# Mutations in a minibinder against a carboxymuconolactone decarboxylase family protein

The target was a carboxymuconolactone decarboxylase family protein from Streptosporangiales.

Target sequence: MAEFTVHDETTAPEAARPHLEAAKKRMGFVTTLNAVMAESPELLAGYNALAELFGKSSLPVRAKHVVWITASVENGCEYCVAAHSTMALRSKVSPEVVEALRAASR

Starting binder sequence: NSSFELPAGRDSDGNIVTIKVYLDKDGKAIIIFIYHNPKTGTTKKIIELYDYRKDDEITITEEYDKDGKLIKKIIKRKN

Modelled complex:
Amino acid sequence: MAEFTVHDETTAPEAARPHLEAAKKRMGFVTTLNAVMAESPELLAGYNALAELFGKSSLPVRAKHVVWITASVENGCEYCVAAHSTMALRSKVSPEVVEALRAASR
Amino acid sequence: NSSFELPAGRDSDGNIVTIKVYLDKDGKAIIIFIYHNPKTGTTKKIIELYDYRKDDEITITEEYDKDGKLIKKIIKRKN
Repeated sequence: MAEFTVHDETTAPEAARPHLEAAKKRMGFVTTLNAVMAESPELLAGYNALAELFGKSSLPVRAKHVVWITASVENGCEYCVAAHSTMALRSKVSPEVVEALRAASR
Repeated sequence: NSSFELPAGRDSDGNIVTIKVYLDKDGKAIIIFIYHNPKTGTTKKIIELYDYRKDDEITITEEYDKDGKLIKKIIKRKN
């Protein structure tokens, strides 16, 4: 049984707080995925570094959004699904694609 | 047809930010960004209307005073 604390910048281990503060400044809020990962500062830092490198990859923008939504669905993160669906829609990923990805989470 | 919303958090001006999204299988979506200032009681909405089949975007900016009265409305079409 896995039980995860959903941290914020006041509850997280001290080493993770700069990463959460940076995400909040950059995005306007802390995503649920980052908040859970903050239990391990090194995991959060590594995840954010990999996410940054993924964002710089040569994959088409639409493909990157599909990967993000799919990962969010597989993680069962309803907030992340909503956040990445919004970003995908604003980047011209069609609502049919977004709905199909969200429906697969059933 | 579906909808969802997320409490995005707070922006750098201290507004409470909420996002509401509506989308359908006809290739359309509405995304509403709601910025509420708890100190002044004022609200700003940015409403993005997308038609993906026509590649069409309309953005409506609405500002409301503390009593909920619409005091400003701007409509911009990108395409």

All structures and effects on binding described here were computed, and none has been tested by experiment.

1. The binder mutation I31F, in strand 3, weakened the modelled interaction. Both side chains lay against target L89 and R90, but in the variant binder Y52 lost contact with target V93. The larger ring gained no partner and may have disturbed nearby packing. The starting design remained the parent sequence, the best so far and the basis for comparison.

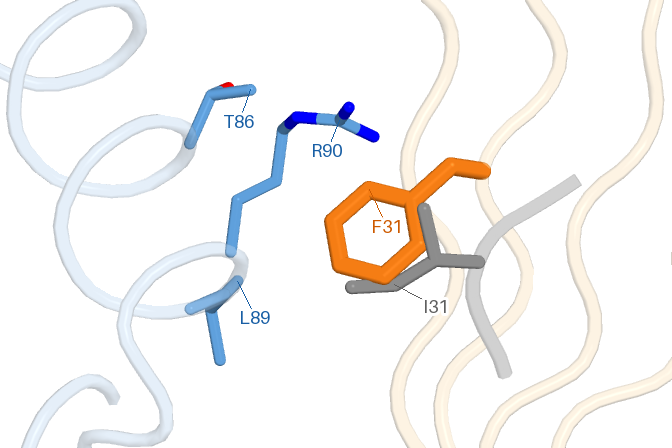
Binder mutation I31F, with the old side chain in gray, the new one in orange, and target T86, L89 and R90 in blue. Only one of the repeated predictions is pictured each time, with dashes for its possible hydrogen bonds; the text goes by what most predictions agree on, which may be fewer bonds.

2. With P7E, in strand 1, the modelled interaction became stronger, and the mutation entered the parent sequence. Proline had rested on target Y79 and made a backbone hydrogen bond to it. The glutamate backbone bonded to target T32 instead, and binder I31 gained contact with target T86. Since the carboxylate formed no salt bridge, the benefit probably came from freeing the strand of proline's constraint.

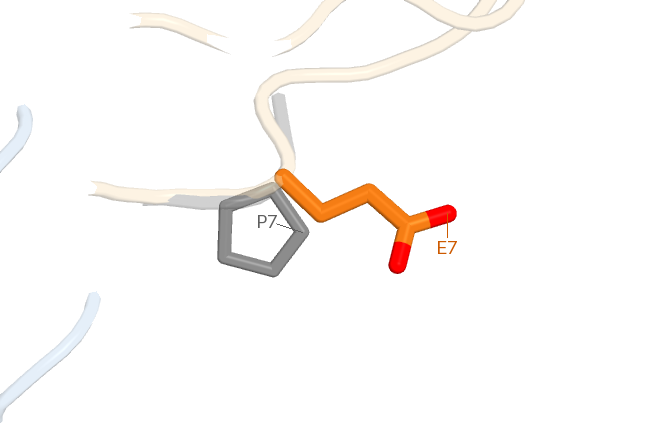
P7E, with the old binder laid onto the new pose and no target residue near enough to be drawn.

3. F4W, also in strand 1, left the modelled interaction about as strong as before and was not kept. Tryptophan preserved the packing against target A82, S85 and R102, reached L89, and hydrogen-bonded to T86 and the A82 backbone. Elsewhere, binder V21 replaced I19 against target T86, and binder R53 lost its salt bridge to target E96. Gains and losses may have cancelled.

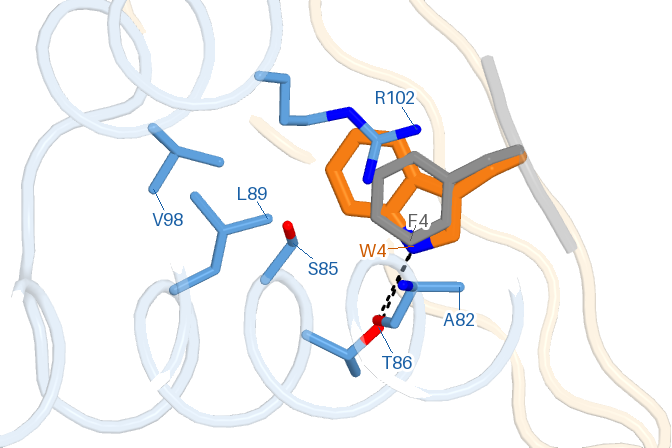
F4W among target A82, S85, T86, L89, V98 and R102.

4. The strand 1 mutation L6K made the modelled interaction much weaker and was discarded. Leucine had covered target Y79, A82 and A83, a largely nonpolar helical patch, whereas the variant could not be placed reliably on the target. The cost of burying a charge there is a plausible cause.

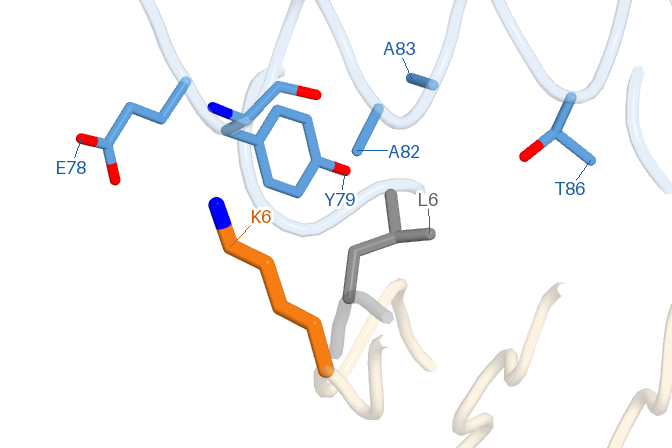
L6K laid onto the earlier design's pose, beside target E78, Y79, A82, A83 and T86.

5. In strand 3, F33T made little difference to the modelled interaction, and phenylalanine stayed. Its ring had lain against target R90, while threonine formed a hydrogen bond to the same residue. Arginine offers both a surface for packing and hydrogen-bond donors, so one contact may have substituted for the other.

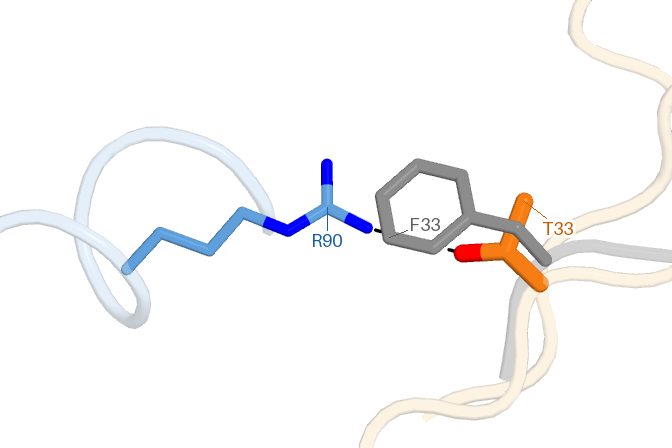
F33T next to target R90.

6. The F4N variant had a much weaker modelled interaction and was set aside. Of phenylalanine's target partners, A82, S85 and R102, asparagine retained only A82. Binder D55 also lost its salt bridge to target K92, and new contacts from binder G9 and A29 did not compensate. Together with the tolerance of tryptophan, this suggested a need for a large hydrophobic side chain.

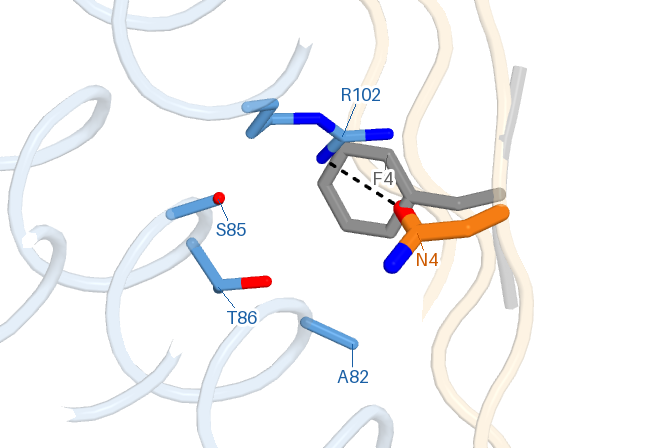
F4N with target A82, S85, T86 and R102.

7. L6F strengthened the modelled interaction and joined P7E in the parent sequence. Phenylalanine met the same target residues as leucine, Y79, A82 and A83, so no new partner explained the gain. Its broad, flat ring may have covered the two small alanines and the neighbouring tyrosine more completely.

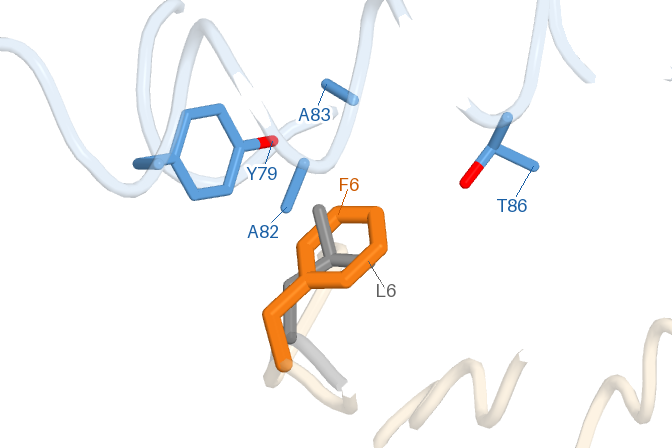
L6F beside target Y79, A82, A83 and T86.

8. R10L, farther along strand 1, gave a weaker modelled interaction, so arginine was retained. With either residue, the binder backbone hydrogen-bonded to the backbone of target V30. The contacts therefore did not account for the cost of exchanging a charged side chain for a nonpolar one.

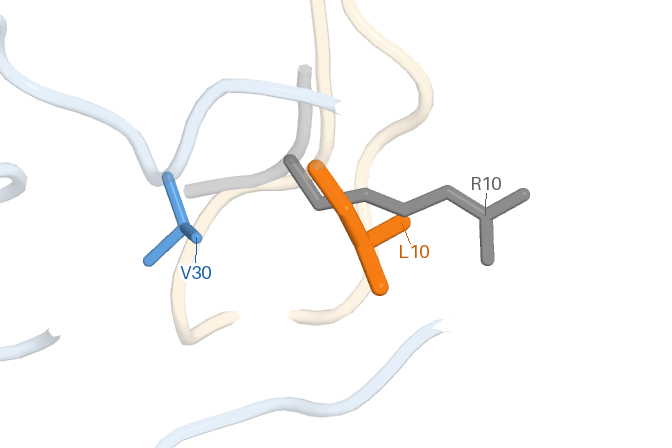
R10L alongside target V30.

9. With F33L, the modelled interaction was essentially unchanged, and the parent sequence stood. Leucine only grazed target R90, where phenylalanine had packed against it. That this went unpenalized suggested that the ring contributed little.

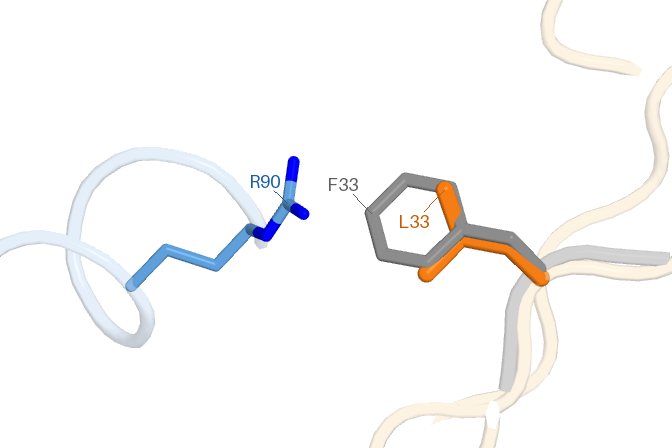
F33L near target R90.

10. F33M produced no appreciable shift in the modelled interaction and was not adopted. The flexible methionine took over the packing against target R90, and binder Y52 gained contact with target V93. Aromatic, aliphatic and small polar residues had now all served about equally at this position.

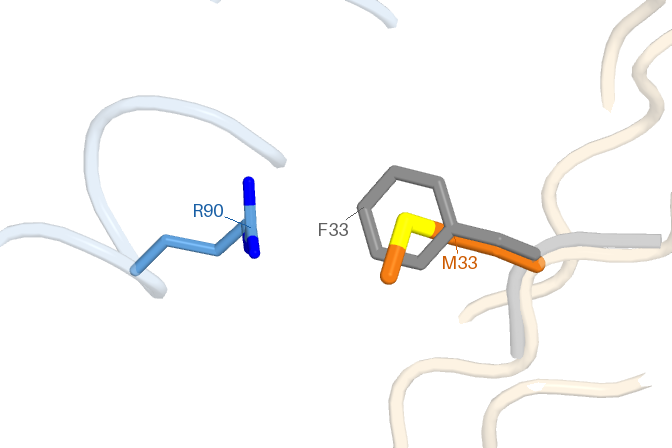
F33M shown with target R90.

11. Under F6S the modelled interaction weakened sharply, and phenylalanine was kept. Serine touched target E78 and Y79 and hydrogen-bonded to the Y79 backbone, but no longer reached A82 or A83. Despite some new packing elsewhere, binder A8 lost backbone hydrogen bonds to target T32 and Y79, and binder I19 left target T86. A small polar residue apparently could neither cover the patch nor hold the adjoining strand in place.

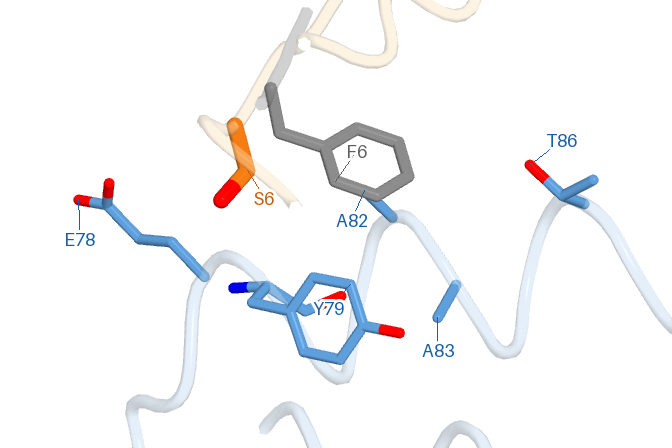
F6S among target E78, Y79, A82, A83 and T86.

12. The loop mutation K25R neither strengthened nor weakened the modelled interaction noticeably, and lysine remained. Both residues made only glancing contact with target E96. Although the charges were complementary, neither formed a salt bridge, consistent with a peripheral position.

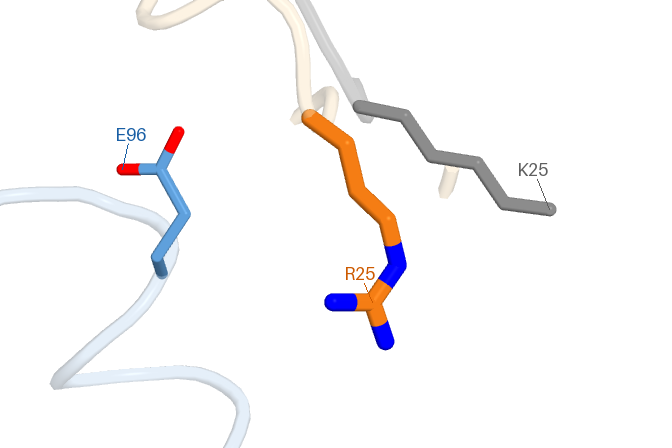
K25R and target E96.

13. For Y50F, in strand 4, the modelled interaction roughly matched that of the parent sequence, which was retained. Tyrosine had scarcely reached target R90 and K92, whereas phenylalanine settled against both. Neither the hydroxyl group nor closer packing on these flexible side chains seemed to matter much.

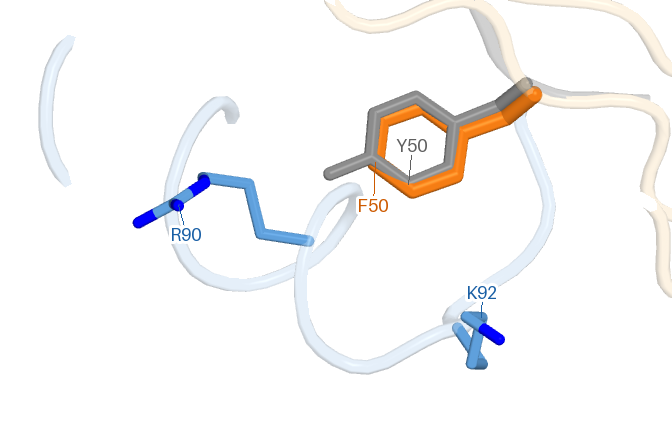
Y50F beside target R90 and K92.

14. A8V, in strand 1, led to a much weaker modelled interaction and was dropped. Alanine had touched target F29 while its backbone hydrogen-bonded to target T32 and Y79. Valine preserved most of this, including the backbone-to-backbone pairing with T32, but lost the other bond to that threonine. Its branched side chain may have crowded a site where the chains approached closely.

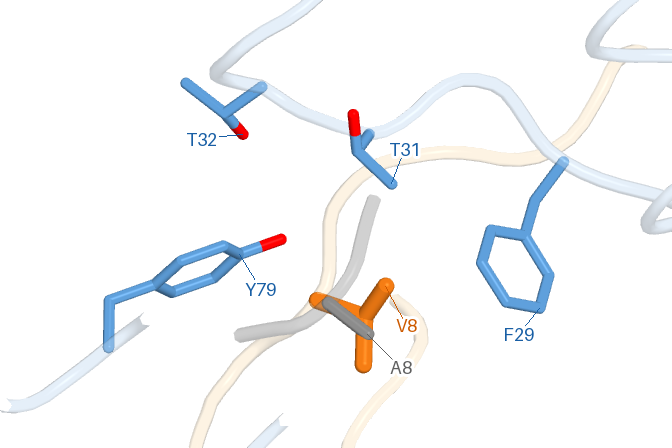
A8V with target F29, T31, T32 and Y79.

15. After L23V, in strand 2, the modelled interaction stayed about level, and the parent sequence kept leucine. Leucine had spanned target L89, P95 and E99, while the shorter valine reached only P95. Binder I31 also lost contact with target L89, and binder R53 its salt bridge to target E96, suggesting that these contacts were dispensable.

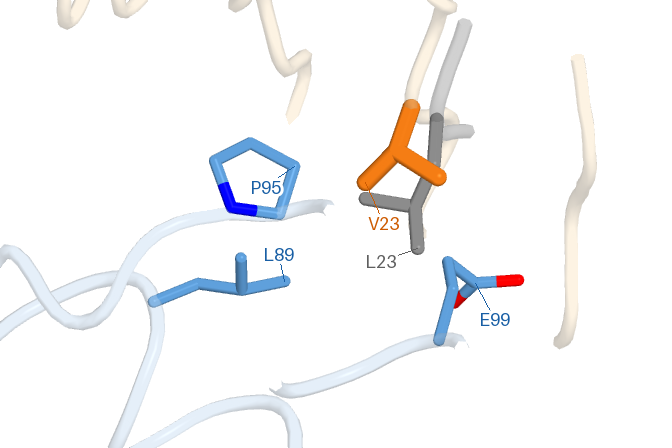
L23V near target L89, P95 and E99.

16. The F6I variant showed a weaker modelled interaction and was not carried forward. Isoleucine still met target Y79, A82 and A83, and its penalty was smaller than serine's. Nonpolar character thus seemed to supply part of what the patch required, with the shape of the aromatic ring probably supplying more.

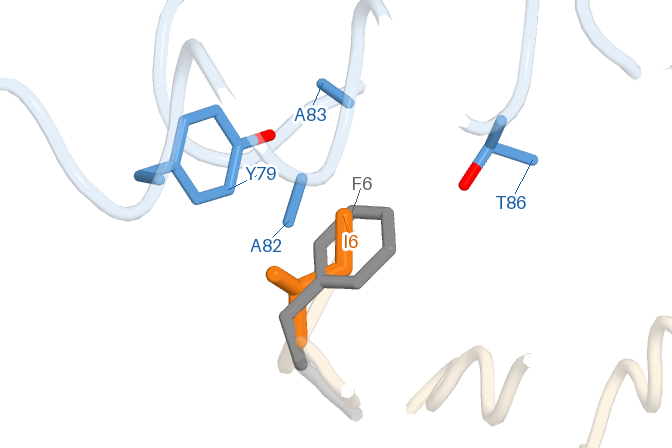
F6I next to target Y79, A82, A83 and T86.

17. A8N weakened the modelled interaction greatly, so alanine stayed. Asparagine packed against target F29 and Y79 and hydrogen-bonded to Y79, but the backbone bonds to target T32 disappeared, as did the contact of binder I19 with target T86. Both a polar and a nonpolar replacement had now fared poorly, pointing to size as the likely limit.

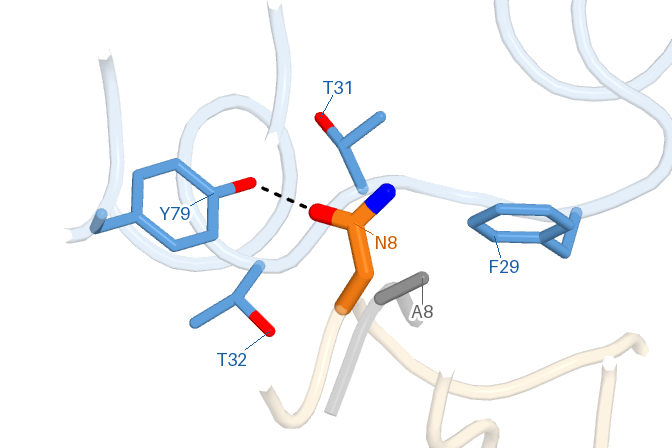
A8N among target F29, T31, T32 and Y79.

The best design overall carried P7E and L6F. Its modelled interaction was much stronger than that of the starting binder, and its interface was predicted with confidence.

Final binder sequence: NSSFEFEAGRDSDGNIVTIKVYLDKDGKAIIIFIYHNPKTGTTKKIIELYDYRKDDEITITEEYDKDGKLIKKIIKRKN

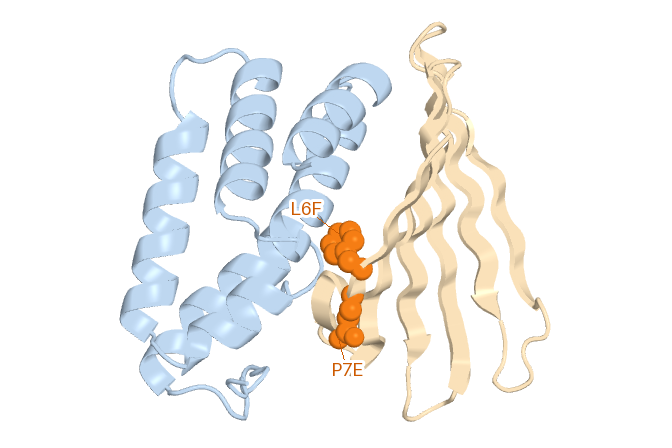
The whole final complex, with the target in pale blue, the binder in pale orange, and the side chains changed by P7E and L6F as orange spheres.

Among the positions varied, the predictions placed most weight on binder strand 1. They favored a large aromatic residue at position 4, against target A82, S85 and R102, and phenylalanine over leucine or isoleucine at position 6, against target Y79, A82 and A83. They also favored glutamate over proline at position 7, a small alanine at position 8 and arginine over leucine at position 10, along a stretch whose backbone bonded to target V30 and T32.

Around target L89 and R90, the predictions preferred isoleucine to phenylalanine at binder position 31, while binder positions 23, 25, 33 and 50 tolerated the mutations tried. The final model also held salt bridges to target R90, K92 and E96, though the binder residues forming them were never varied. The changes to avoid, by these predictions, were above all small polar residues at position 4 or 6, lysine at position 6, and added bulk at position 8.